The starting design is a nanobody (VHH) of 123 residues, and its target is a toxin from Nitrosomonas. At the outset, modelling finds no reliable way to seat one on the other. Every structure and every shift in binding described here is a prediction, and none has been measured.

Target sequence: MPRFIVAPRAREDIKKIGRYTRKKWGGKQSDKYLRGLEQRFQWLTDNPRIGSNRDEIKEGYHSFLYEKHTVFYTVTTNGDVNIIGIVGPGQSLNKYFN

Starting nanobody: QVQLVETGGGLVQAGGSLRLSCVASGGTFSSYNMGWFRQAPGKERDFVAGISRDGDNTYYQDSVKGRFTISRDNAKNTVYLQMNSLKPEDTAVYYCKATAYTRGLTYTARTVWGRGTLVTVSS

Residues are numbered sequentially along each chain, not by an antibody scheme. Each variant is made from the best design so far, called the parent, and compared with it. All changes are in the nanobody.

## Variant 1

N57G/T99S has a negative predicted effect. It removes an amide side chain from CDR2 and a methyl group from CDR3. Neither parent nor variant is placed reliably, so contacts cannot explain the result.

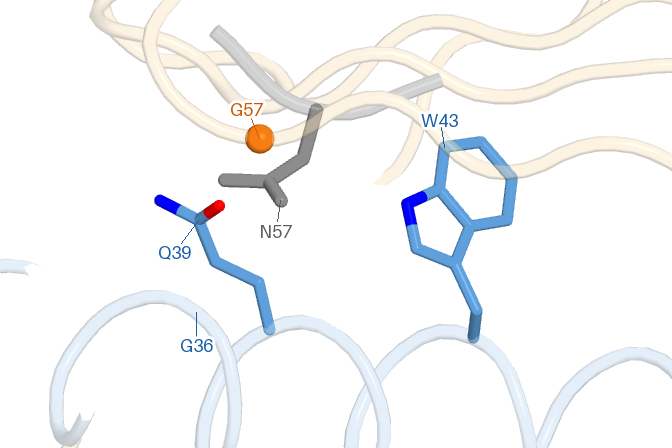
N57G with target G36, Q39 and W43; close-ups show the old side chain in gray, the new in orange and target residues in blue. In every panel, a dashed line is a polar contact in that particular model; the discussion ignores those that don't recur across predictions.

## Variant 2

For D54W/G104E, the predicted effect is negative. CDR2 trades an acid for a bulky ring, and a flexible CDR3 glycine becomes an acid. There is still no dependable interface to interpret.

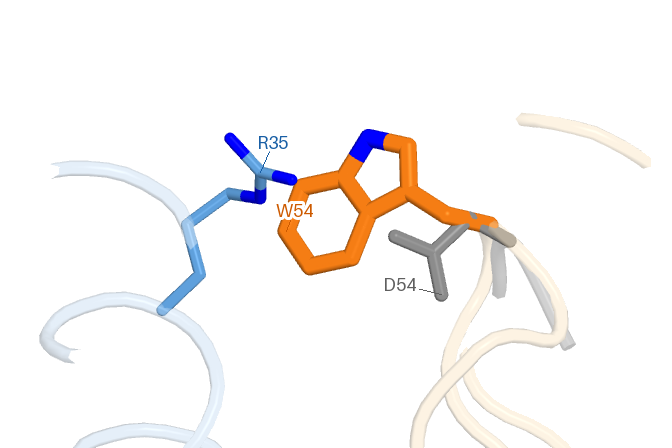
D54W with target R35.

## Variant 3

K97L/Y101S also comes out negative in the prediction. CDR3 gives up a positive charge and an aromatic ring, and its placement stays unresolved. The starting design remains the parent.

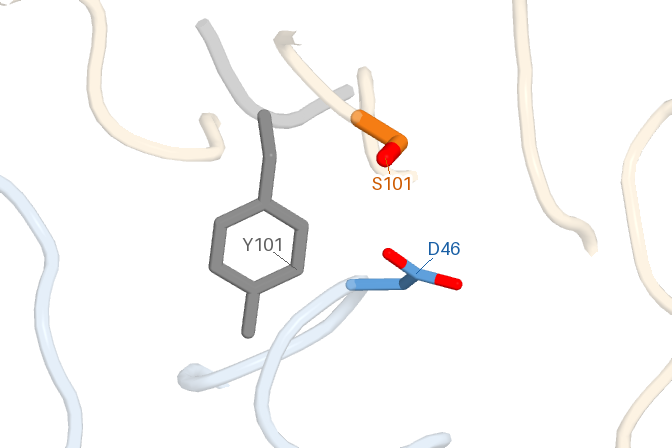
Y101S in an overlay of parent and variant, with target D46.

## Variant 4

T58E/Y101W has a positive predicted effect and becomes the parent. The nanobody now has a defined position. W101 in CDR3 rests against target P2, strand residues R3 and F4, and helix residues Q42 and T45. E58 in CDR2 makes no consistent target contact.

Tryptophan's broad ring system plausibly anchors the loop by spanning strand and helix. That makes it the likelier contributor, although the two changes are not tested separately.

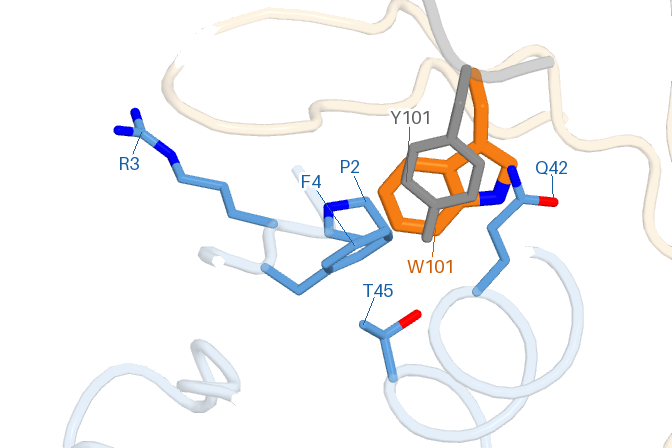
Y101W with target P2, R3, F4, Q42 and T45.

## Variant 5

With D54K/K97H, the predicted effect is strongly negative. In the parent, K97 forms a salt bridge with target D46, while D54 just brushes target R35. The variant has no reliable placement. Histidine is shorter than lysine and mostly neutral, so it probably cannot keep the bridge, and K54 may repel R35.

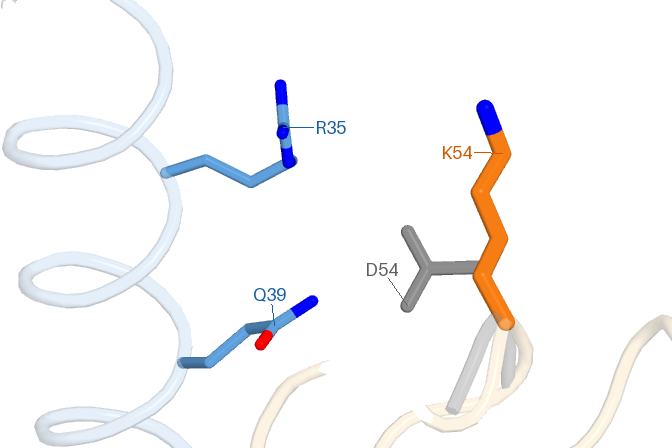
D54K in an overlay, with target R35 and Q39.

## Variant 6

The predicted effect of G50M/T111I is strongly negative. The parent's G50 in CDR2 grazes target W43, and T111 in CDR3 grazes target P2. After the changes, the docking becomes uncertain. A light contact need not mean spare room: methionine may crowd a spot where glycine fits.

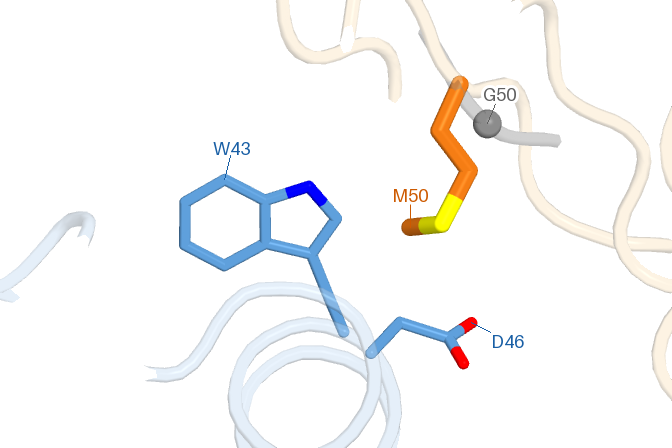
G50M with target W43 and D46.

## Variant 7

I51W/T108V gives a large negative predicted effect. Beforehand, I51 lightly meets target W43 and T108 lies against target R3; afterwards, no contacts can be trusted. Tryptophan's bulk could distort CDR2, while valine keeps threonine's shape but lacks a hydroxyl that may suit the polar surroundings of R3.

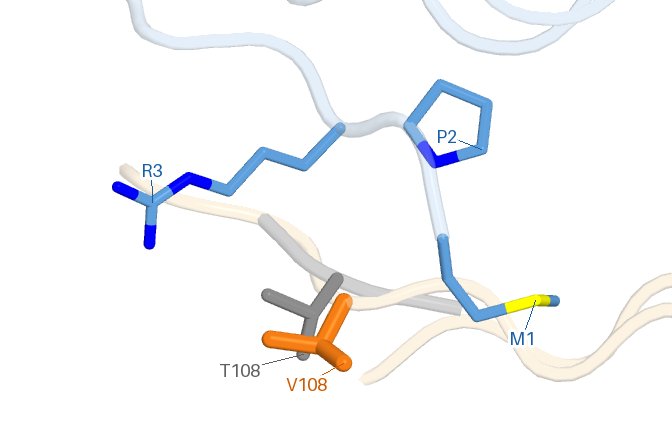
T108V with target M1, P2 and R3.

## Variant 8

For W101Y/T108S, the prediction is strongly negative. Both side chains shrink, one from the target patch of P2, R3, F4, Q42 and T45, the other from R3, and the defined placement is lost. This fits an anchoring role for W101, although the methyl group lost at 108 could also matter.

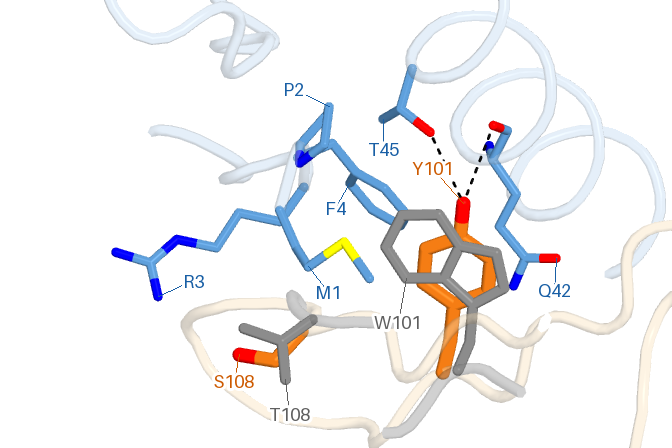
W101Y/T108S with target M1, P2, R3, F4, Q42 and T45.

## Variant 9

S52E/Y107K has a strongly negative predicted effect. The parent's S52 sits against target Q39. Its Y107 contacts target F4 and E38 and makes a backbone-to-backbone hydrogen bond with F4.

Lysine might seem a good partner for E38, yet the variant finds no settled position. The ring lost beside F4 may matter more than a charge gained, or glutamate may fit poorly at 52.

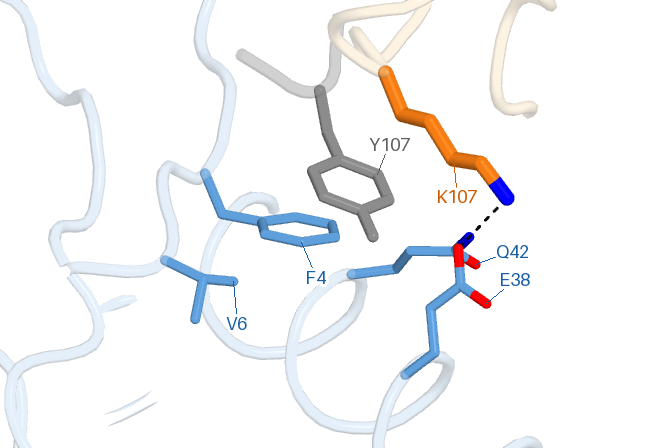
Y107K with target F4, V6, E38 and Q42.

## Variant 10

With T106V/T108I, the predicted effect is large and negative. Both parent threonines lie against target R3, and T106 also meets target I5. Replacing them with purely hydrocarbon side chains leaves the complex poorly defined. Valine, serine and isoleucine at 108 have now each accompanied a large loss, suggesting that threonine's shape and hydroxyl both matter, though each comes with a second change.

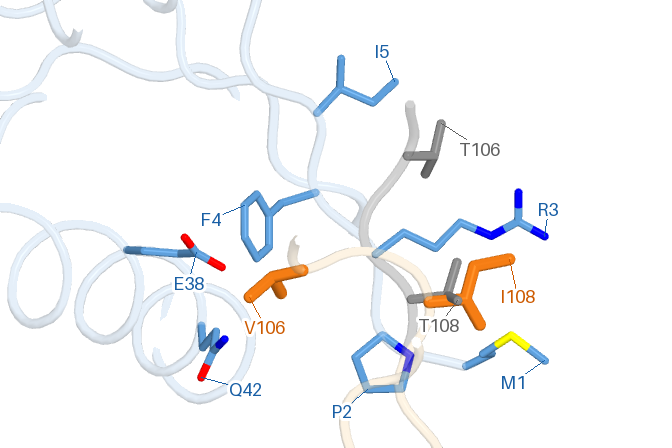
T106V/T108I in an overlay, with target M1 to I5, E38 and Q42.

## Variant 11

W101Q/G104W is strongly negative in its predicted effect. Glutamine replaces the ring that spans the target's strand and helix, and tryptophan appears where the parent has no lasting contact. No dependable arrangement results. A ring elsewhere in CDR3 apparently does not compensate, and the loop may also need glycine's flexibility.

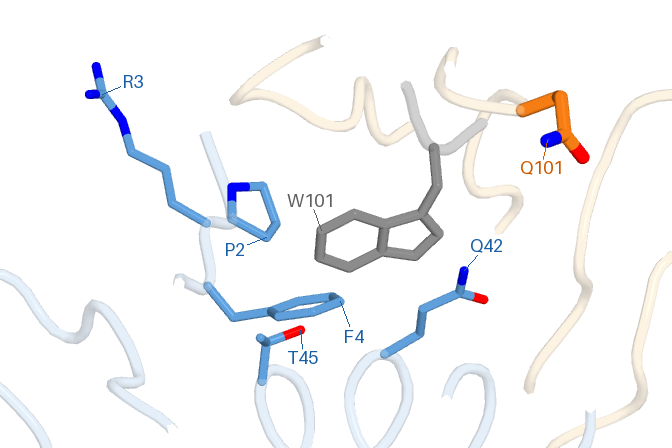
W101Q in an overlay, with target P2, R3, F4, Q42 and T45.

## Variant 12

G50E/S52K produces a large negative predicted effect. In the parent, G50 skims target W43 and S52 meets target Q39; the variant cannot be placed with confidence. Long, charged side chains probably fit badly this close to the helix, in keeping with variants 6 and 9.

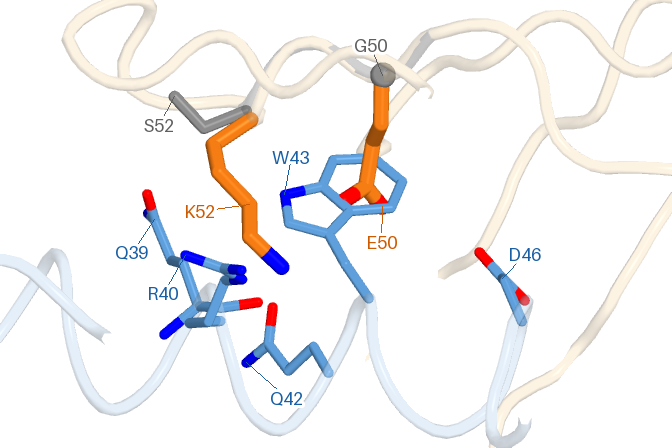
G50E/S52K in an overlay, with target Q39, R40, Q42, W43 and D46.

## Variant 13

For N57F/L105Q, the predicted effect is positive, and both changes carry forward. Where N57 contacts only target Q39, F57 reaches K32, R35, G36 and Q39. Q105 keeps leucine's faint contact with target I5 and adds an equally faint one with R11.

Because target G36 has no side chain, it plausibly leaves a hollow where a flat ring can lie among the carbon stems of its neighbours. The contacts point to F57, without excluding help from Q105.

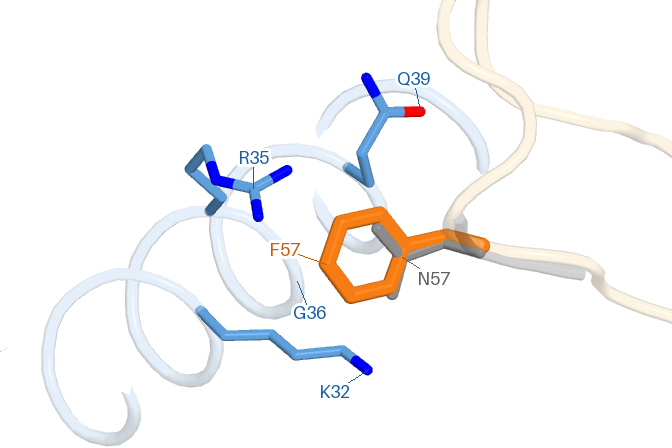
N57F with target K32, R35, G36 and Q39.

## Variant 14

Y59R/Y107I has a strongly negative predicted effect. The parent's Y59 lies against target R40, W43 and I50, while Y107 meets target F4 and E38 and hydrogen-bonds to the F4 backbone. Without these rings, the placement is uncertain. Arginine may repel R40, and isoleucine may be a poor substitute for a flat surface beside F4.

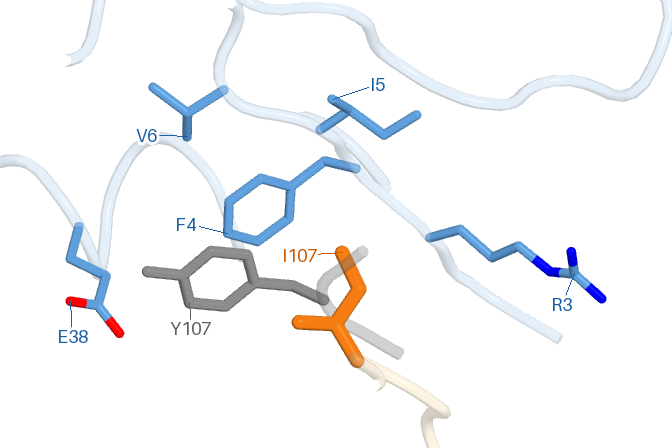
Y107I in an overlay, with target R3 to V6 and E38.

## Variant 15

The predicted effect of F57N/A100S is strongly negative. The broad helix contact of F57 dwindles to a light touch on target G36 and Q39, and the nanobody's D54 and D56 both lose their salt bridges to target R35. Position 100 has no consistent target contact in either design. The phenylalanine may therefore help hold CDR2 in place, although an indirect effect of S100 remains possible.

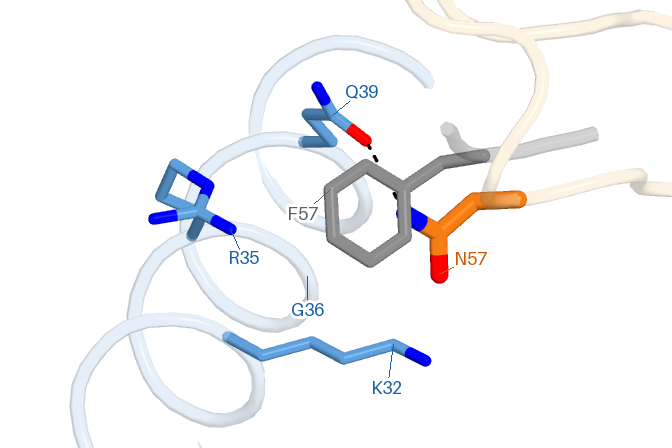
F57N with target K32, R35, G36 and Q39.

## Variant 16

T106V/Y107W yields a positive predicted effect and is kept. The contact partners stay the same: V106 lies against target R3 and I5, and W107 against target F4 and E38, with the backbone hydrogen bond intact.

A more hydrophobic residue beside I5 or a larger ring beside F4 may fit better, but the contacts do not settle this. Since T106V also appears in variant 10, T108I becomes the likelier cause of that loss.

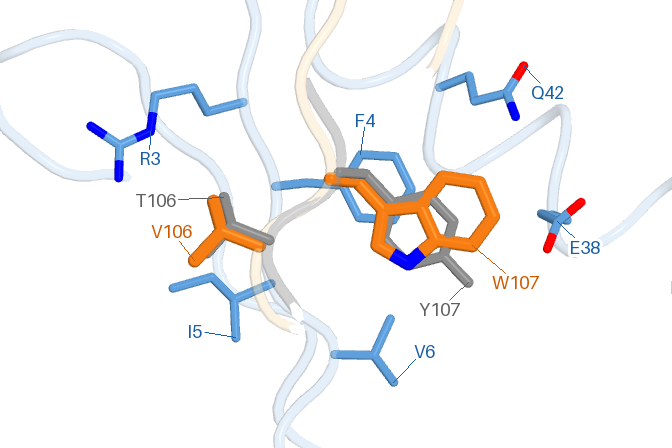
T106V/Y107W with target R3 to V6, E38 and Q42.

## The resulting design

Variant 16 is the best overall, carrying N57F/T58E/Y101W/L105Q/T106V/Y107W. Relative to the start, the predicted effect is strongly positive, and the interface is modelled with moderate confidence.

Final nanobody: QVQLVETGGGLVQAGGSLRLSCVASGGTFSSYNMGWFRQAPGKERDFVAGISRDGDFEYYQDSVKGRFTISRDNAKNTVYLQMNSLKPEDTAVYYCKATAWTRGQVWTARTVWGRGTLVTVSS

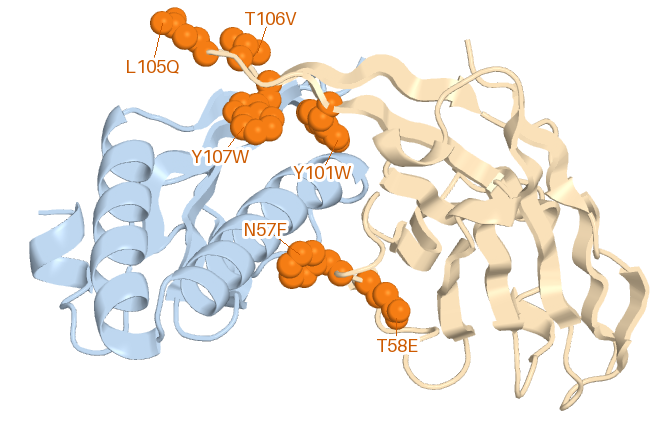
The final complex, with the target pale blue, the nanobody pale orange and side chains that differ from the start as orange spheres.

## What this target wants

The predictions favor a binder that covers both the target's N-terminal strand and the helical surface from K32 to D46. In CDR3, W107 and A109 form backbone hydrogen bonds with target F4 and P2, V106 lies along the strand, and W101 spans strand and helix. In CDR2, F57 and Y59 cover the helix. Aromatic side chains appear preferred at 57, 59, 101 and 107, with tryptophan at the last two.

Around these rings, the modelled charges are complementary: binder D54 and D56 pair with target R35, binder R103 with target E38, and binder K97 with target D46. The nanobody's N33 hydrogen-bonds to target Q39 and Q42, and its framework F37 and F47 rest against D46, though no variant probes these three positions.

Because changes come in pairs, each single-position preference is an inference. With that caution, the predictions favor small residues at 50 and 52 and threonine at 108. They disfavor shrinking the interface rings, removing the positive charge at 97, or placing positive charges at 54 and 59, next to the target's arginines.